The target was a bacterial nucleotidyltransferase family protein.

Target sequence: MEKKQSDLCLEILRRFHAAGILDDLILIGSWCVYFYQDYFAGVPYIDQAAIKTRDIDFLIDAPSKIRHNVSIPEILKDLGFVTIYKGTKGYIKLDHPELILEFLVPEKGKGVDKPVPLPKLGVNAVALRFLSFLSGNTIKVEVENFSVTLPHPVNFALHKLIIFQCRFREGKAIKDRNTAVEILKALIKKGDVDILLQIFNSMIPKWQKKVIKGLEEAKEKDILNILDRDKS

Starting nanobody, numbered sequentially along the chain: QVQLVESGGGLVQAGGSLRLSCAASGSISSLDVMGWYRQAPGKQRELVAAIFSDGQINYGDFVKGRFTISRGNAKNTVYLQMNSLSVEDTAVYYCAAVRVNPGGTVKVYWGQGTQVTVSS

Predicted starting complex, target first:
């Protein structure tokens, strides 16, 4: 089951690469934890067998910069993906028994619950707040003969510490918090403390306070002490 | 474009020792990390030991001082000295190397693995 999911995820990425659109996409969400294992090679890291999700989320930070005109539904059709239109607003998801694809863009201004058209990709996107933070620092992980763009693990973990406080389901919120803590611990063991401090100190005070509160709830005194170093 | 060849695996009695070697070849001038992972049947791969280009060393929690990673003189070889072996150490041991390319892309290279079997 998990091997079937990872094989299908890799095939999606191969097809996006072959279509010339993979560089327009940032992989976000729980699948980042799977791909971060390469970034954290040589460091104790999260148990990959415990990662379970059907959701693959792609962030398009700059839709106007997409150069290729493709149809993602057509690219994936013979893999068994079916286009589903969700709700009365018609948000597109690409559904498969193993995986569900969704596309996201950063929300600009006041939130409007309407799909954002992505005509060059043949889909639409959900606009969500705070996604620009995930695209602000990225890494690439080489997969086969191409690379996947991910948020920097610092941005990913700090973002999760903020958003988990907005979840209504307590169990999922705790899982998101714990995942963020495990990534921060791996970053510290890897020696990425300077970049953690740089990115944390660059956040507006409101978001810094949310991060601190999340770590206090998790009782992470060592991480809190690190973030307090040279606080200006 | 990096090849990793493990050697030194085999059968050993509990309480015994083994030394694993990994030789890297190809485009090796800028490897950021070299190390060892292991995988027992039905279990997932886990970190055993890693040595970074700046000399930092990490061990898996289960090592508990029994294993030592070291680097060869030419920096293209890493060793894993394994002492006080127990049956729980039975696994395939994989050499790994990590490169961060100038564009920031991370690539991990794997060896084919060497079997370590500890008999009681």
């Amino acid at each position: 089951m998990e091997k079937k999911q990872s094989d299908l995820c890799l095939e999606i990425l191969r097809r996006f690469h072959a279509a010339g659109i993979l560089d327009d996409l940032i992989l976000i969400g729980s699948w980042c934890v799977y791909f971060y294992q390469d970034y954290f090679a040589g460091v104790p890291y999260i148990d990959q067998a415990a990662i379970k999700t059907r959701d693959i989320d792609f962030l398009i930070d700059a839709p106007s910069k997409i150069r290729h005109n493709v149809s993602i539904p057509e690219i994936l059709k013979d893999l068994g993906f079916v286009t589903i239109y969700k709700g009365t607003k018609g948000y597109i998801k690409l559904d498969h028994p193993e995986l569900i694809l969704e596309f996201l863009v950063p929300e600009k201004g006041k939130g409007v619950d309407k799909p954002v058209p992505l005509p060059k990709l043949g889909v639409n996107a959900v606009a969500l707040r705070f996604l620009s933070f995930l695209s602000g620092n990225t890494i690439k992980v080489e997969v086969e003969n191409f690379s996947v763009t991910l948020p920097h693990p610092v941005n990913f973990a700090l973002h999760k510490l903020i958003i988990f406080q907005c979840r209504f389901r307590e169990g999922k919120a705790i899982k998101d918090r714990n995942t963020a803590v495990e990534i921060l611990k791996a970053l510290i063991k890897k020696g990425d403390v300077d970049i953690l401090l740089q990115i944390f100190n660059s956040m507006i005070p409101k978001w810094q306070k949310k991060v601190i509160k999340g770590l206090e709830e998790a009782k992470e005194k060592d991480i809190l002490n690190i973030l307090d170093r040279d606080k200006s | 474009q990096v090849q990793l060849v493990e050697s030194g695996g085999g059968l050993v009695q509990a309480g015994g020792s083994l030394r694993l070697s990994c030789a890297a070849s190809g485009s090796i001038s800028s490897l950021d990390v070299m190390g060892w992972y292991r995988q027992a049947p039905g279990k997932q791969r886990e970190l055993v030991a890693a040595i970074f280009s700046d000399g930092q060393i990490n061990y898996g929690d289960f090592v508990k001082g029994r294993f030592t990673i070291s680097r060869g003189n030419a920096k293209n070889t890493v060793y894993l000295q394994m002492n006080s072996l127990s049956v729980e150490d039975t696994a395939v041991y994989y050499c790994a190397a990590v490169r961060v390319n100038p564009g920031g892309t991370v690539k991990v290279y794997w060896g084919q693995g060497t079997q370590v079997t500890v008999s009681s």

All structures and binding outcomes here were predicted by computer rather than measured.

The first mutant changed the nanobody's valine 106 to aspartate. This CDR3 valine rested against target Tyr39 and formed backbone hydrogen bonds with Lys140 and Glu142. Predicted binding was far weaker. No reliable pose emerged, possibly because a charge was costly to bury beside an aromatic ring.

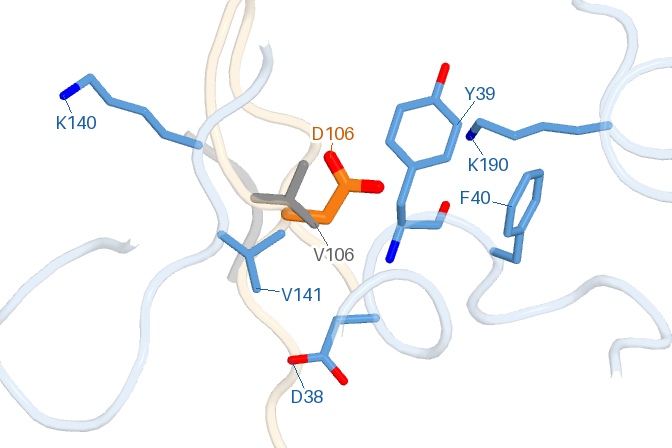
Valine 106 (gray) to aspartate (orange), overlaid on the parent pose, with target residues including Tyr39, Lys140 and Val141 in blue. In every panel, a dashed line is a polar contact in that particular model; some don't hold up in repeat predictions, and the text doesn't count them.

Next door, lysine 107, which lay against target Glu142, was changed to asparagine. The mutant badly underperformed in silico and could not be placed with confidence. Losing a positive charge beside the glutamate was a plausible cause.

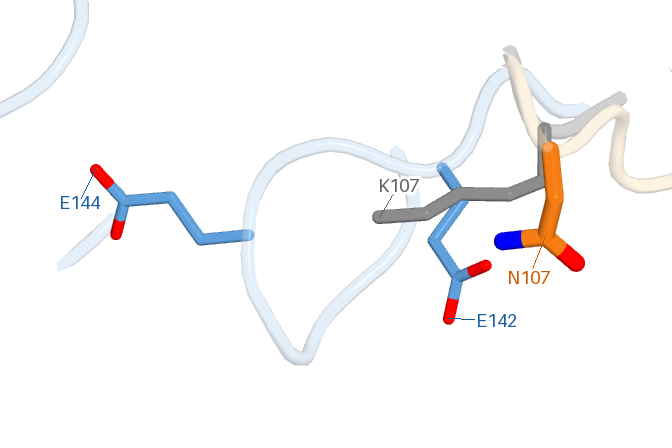
Lysine 107 to asparagine, overlaid on the parent pose near target Glu142 and Glu144.

In CDR2, asparagine 58 to leucine replaced a residue that hydrogen-bonded to the backbone of target Gly42. The substitution was predicted to diminish binding sharply. The resulting pose was uncertain, but leucine's side chain cannot form that bond, which probably mattered.

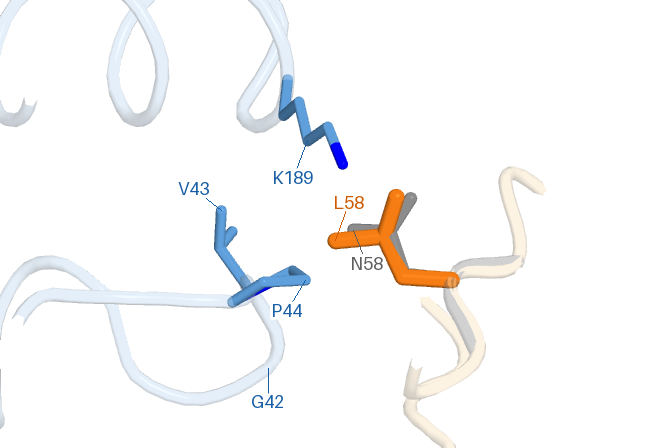
Asparagine 58 to leucine, overlaid on the parent pose near target Gly42, Val43 and Pro44.

Lysine 107 to glutamine exchanged the neighbor of target Glu142 for a fairly long, neutral side chain. This mutant was predicted to bind much more weakly, with no dependable pose. The failure of both amides suggested a need for lysine's charge, its full reach, or both.

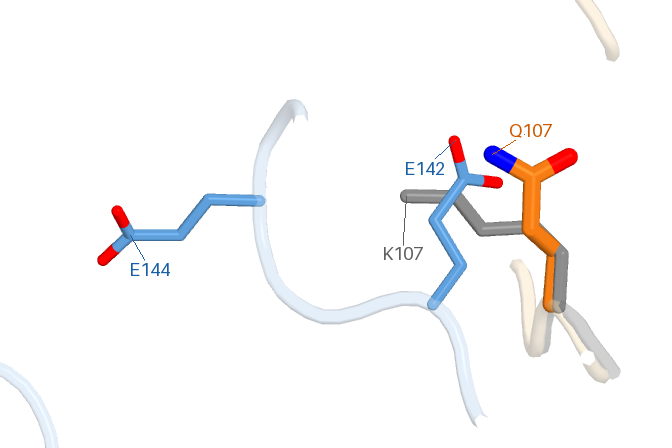
Lysine 107 to glutamine, overlaid on the parent pose beside target Glu142 and Glu144.

Glutamine 56 to aspartate altered a CDR2 residue hydrogen-bonded to the backbone of target Lys189. Predicted binding became far weaker, and the arrangement of the complex was unclear. Aspartate cannot donate a hydrogen bond as glutamine can, and its charge may have been unwelcome near a backbone carbonyl.

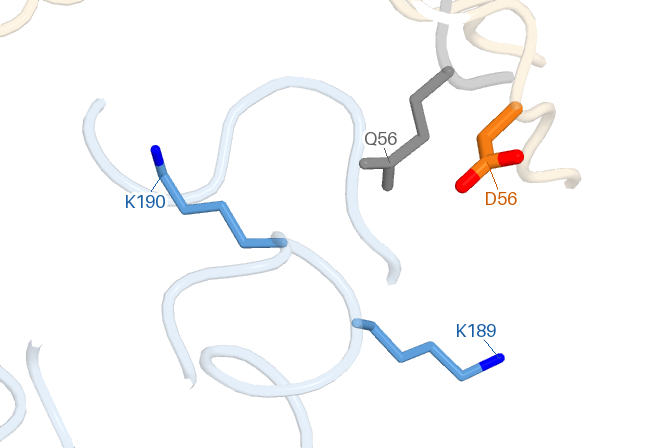
Glutamine 56 to aspartate, with target Lys189 and Lys190.

Asparagine 58 to aspartate kept the shape of the residue bonded to target Gly42 while adding a charge. It underperformed severely in silico. There was no trustworthy pose to inspect, though the result fit a need for the amide's hydrogen bond donor.

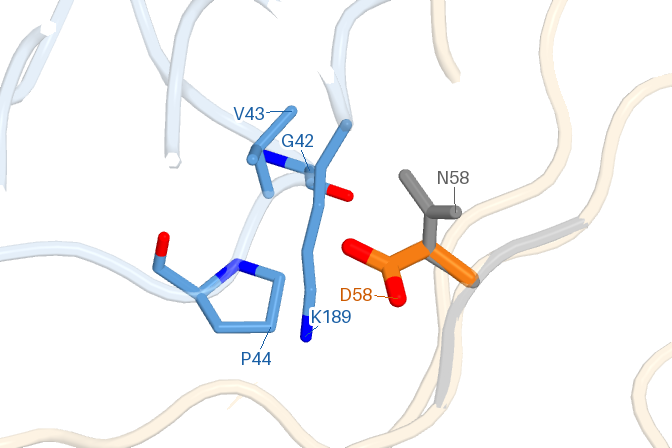
Asparagine 58 to aspartate, overlaid on the parent pose near target Gly42, Val43 and Pro44.

Glycine 104 to methionine added a side chain where CDR3 had only grazed target Lys140. The mutant was predicted to bind much more tightly and became the parent sequence. Met104 lay against target Ile139 and made a backbone-to-backbone hydrogen bond with Lys140, although the nanobody's Thr105 lost contact with target Glu142. Hydrophobic packing and a less flexible backbone probably helped the loop pair with this target strand.

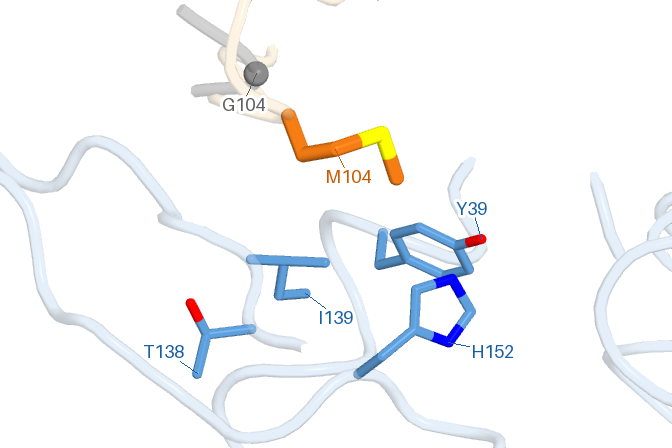
Glycine 104 to methionine, with target Tyr39, Thr138, Ile139 and His152.

In CDR1, valine 33 to leucine enlarged a residue that brushed target Ala41 and Gly42. Predicted binding was weaker, so valine stayed. Leucine touched the same pair just as lightly, while the nanobody's Gln56 lost its bond to target Lys189. The extra bulk may have nudged CDR2.

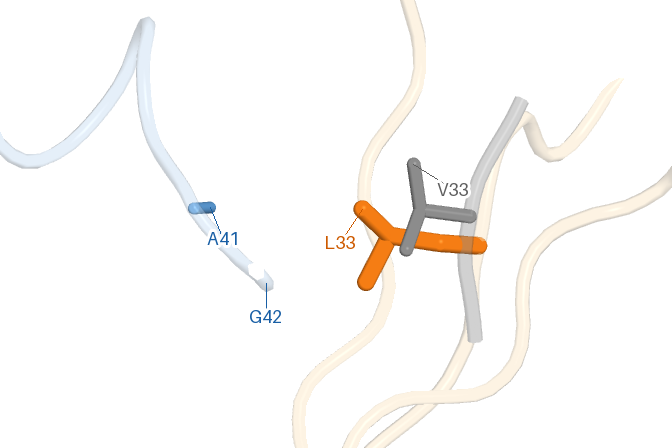
Valine 33 to leucine, with target Ala41 and Gly42.

Valine 98 to glutamine lengthened a CDR3 residue in faint contact with target Asp38 and Ala41. This substitution was predicted to boost binding and joined the parent sequence. Gln98 settled against Ala41 and hydrogen-bonded to the backbone of target Asp38 and Tyr39. Its amide apparently reached polar groups on the helix that valine could not satisfy.

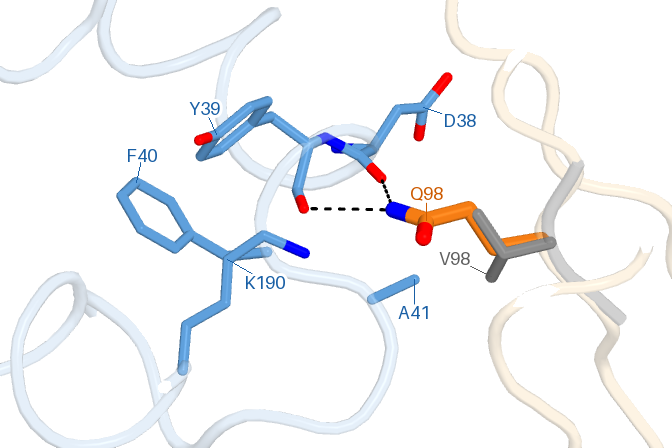
Valine 98 to glutamine, with target residues including Asp38, Tyr39 and Ala41.

Arginine 99 to threonine changed the adjacent residue, which had no consistent contact with the target. The mutant outperformed the parent sequence in silico and replaced it. Thr99 had no regular partner either, but the nanobody's Lys107 gained a hydrogen bond to the backbone of target Glu144. The benefit may have come indirectly, through the shape of CDR3.

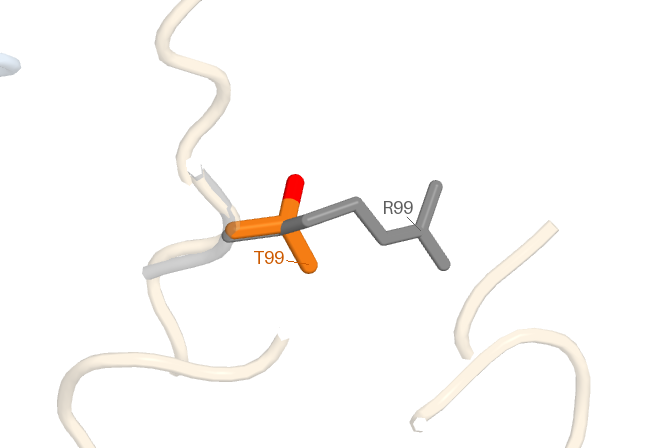
Arginine 99 to threonine, with no target residue close enough to draw.

Glutamine 56 to isoleucine put a hydrophobic group in place of the amide bonded to target Lys189. Predicted binding was essentially unchanged, and glutamine was retained. Ile56 only skimmed target Lys189 and Lys190. The hydrogen bond thus looked dispensable, making charge the likelier problem with the earlier aspartate.

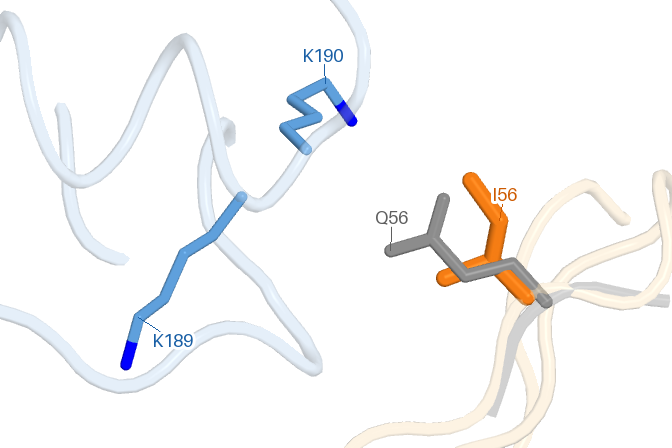
Glutamine 56 to isoleucine, with target Lys189 and Lys190.

Valine 33 to phenylalanine introduced a ring where valine lightly touched target Ala41 and Gly42. It was predicted to diminish binding greatly. Phe33 made fuller contact with both, but the nanobody's Gln98 no longer rested on Ala41, and its Lys107 lost the bond to target Glu144. The ring probably crowded CDR3.

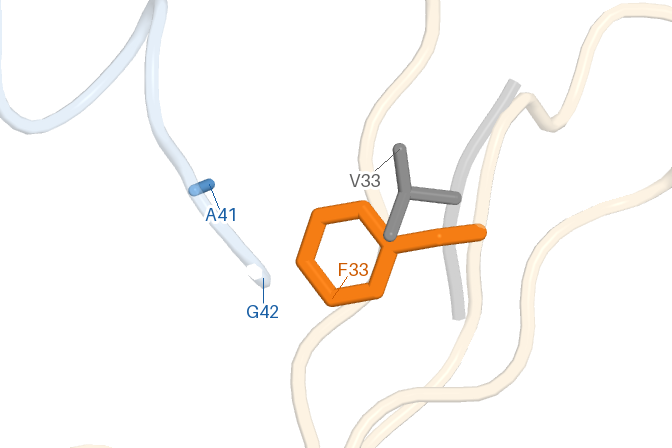
Valine 33 to phenylalanine, with target Ala41 and Gly42.

Valine 33 to serine put a small, polar residue beside the same two target positions. This mutant was predicted to bind far more weakly. Ser33 kept only a glancing contact with Ala41, too small a change to explain the result. Valine may have supported the nanobody's own loops.

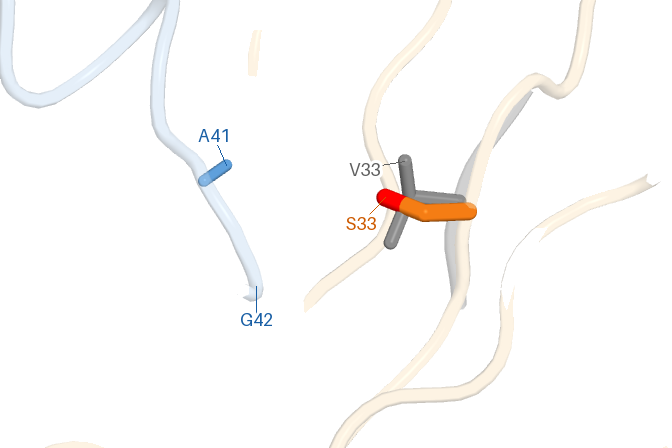
Valine 33 to serine, with target Ala41 and Gly42.

Asparagine 58 to tyrosine swapped the amide bonded to target Gly42 for a ring bearing a hydroxyl. Predicted binding was much weaker, and no convincing pose was found. Tyrosine can donate a hydrogen bond, but it was presumably too large to reproduce asparagine's geometry.

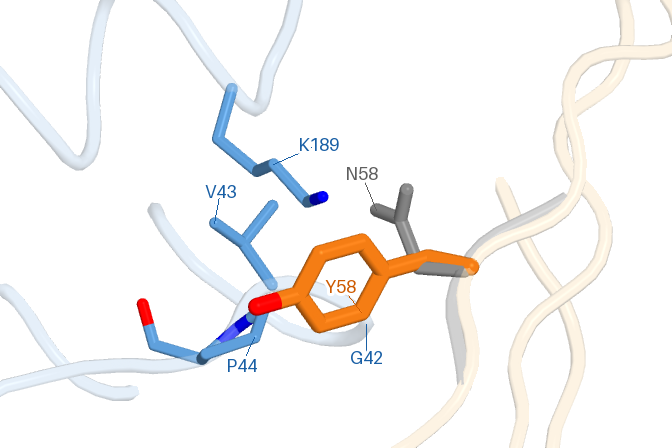
Asparagine 58 to tyrosine, overlaid on the parent pose near target Gly42, Val43 and Pro44.

Aspartate 32 to asparagine neutralized a CDR1 residue that just reached target Lys190. The mutant outperformed in silico and was carried forward. Asn32 had no persistent target contact, while the nanobody's Val106 gained packing against target Val141. The contacts did not explain why removing an acid near a lysine helped, though a subtle loop adjustment was possible.

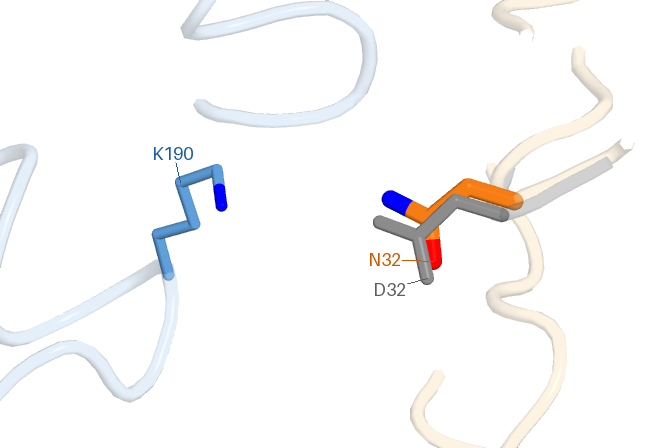
Aspartate 32 to asparagine, with target Lys190.

Glutamine 98 to leucine replaced the residue that touched target Ala41 and bonded to the backbone of Asp38 and Tyr39. It underperformed heavily in silico. Leu98 still met Ala41 but made neither bond. The nanobody's Val106 also lost contact with target Asp38, and its Lys107 lost the bond to Glu144. Glutamine's advantage therefore seemed to lie in its polar tip.

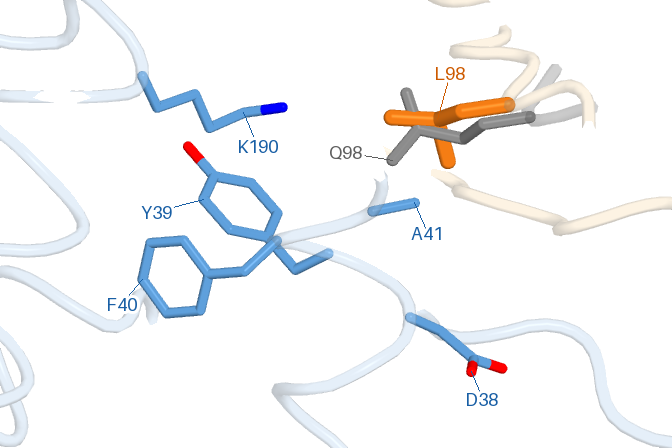
Glutamine 98 to leucine, with target residues including Asp38, Tyr39 and Ala41.

The best design combined aspartate 32 to asparagine, valine 98 to glutamine, arginine 99 to threonine and glycine 104 to methionine. It had a confidently modelled interface and was predicted to bind far more tightly than the starting nanobody.

Final sequence: QVQLVESGGGLVQAGGSLRLSCAASGSISSLNVMGWYRQAPGKQRELVAAIFSDGQINYGDFVKGRFTISRGNAKNTVYLQMNSLSVEDTAVYYCAAQTVNPGMTVKVYWGQGTQVTVSS

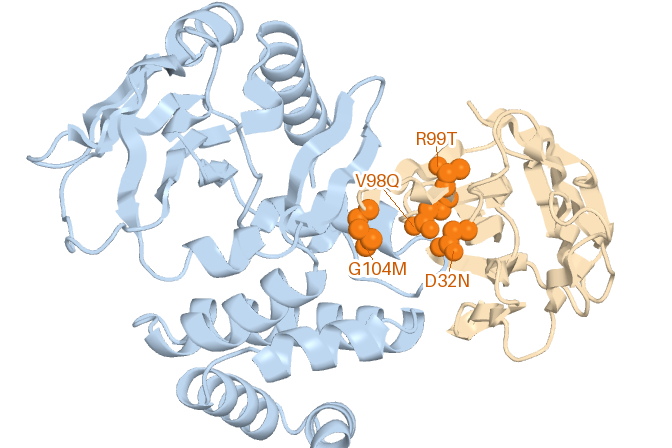
The final complex, with the target in pale blue, the nanobody in pale orange and the substituted side chains as orange spheres.

Overall, the predictions favored a binder that engaged the target's backbone in two places. At the target helix and loop spanning Asp38 to Pro44, they favored amides of the appropriate length: the nanobody's Asn58 for Gly42, and its Gln98 for Asp38 and Tyr39. The nanobody's Tyr37 also bonded to Gly42, with Leu47, Ala50 and Phe52 gathered around it, though these were never varied. Along the target strand from Ile139 to Glu142, the preference was for hydrophobic Met104 and Val106 in CDR3, combining backbone pairing with side-chain packing. Beside them, the long, positive Lys107 formed a salt bridge to target Glu142 in the final model.

At the margins of the nanobody's interface, the predictions favored valine at 33 over larger or smaller residues, preferred neutral Asn32 and Thr99, and accepted glutamine or isoleucine at 56. They argued against aspartate at 56, 58 or 106, neutral amides at 107, and giving up the amide at 58 or 98.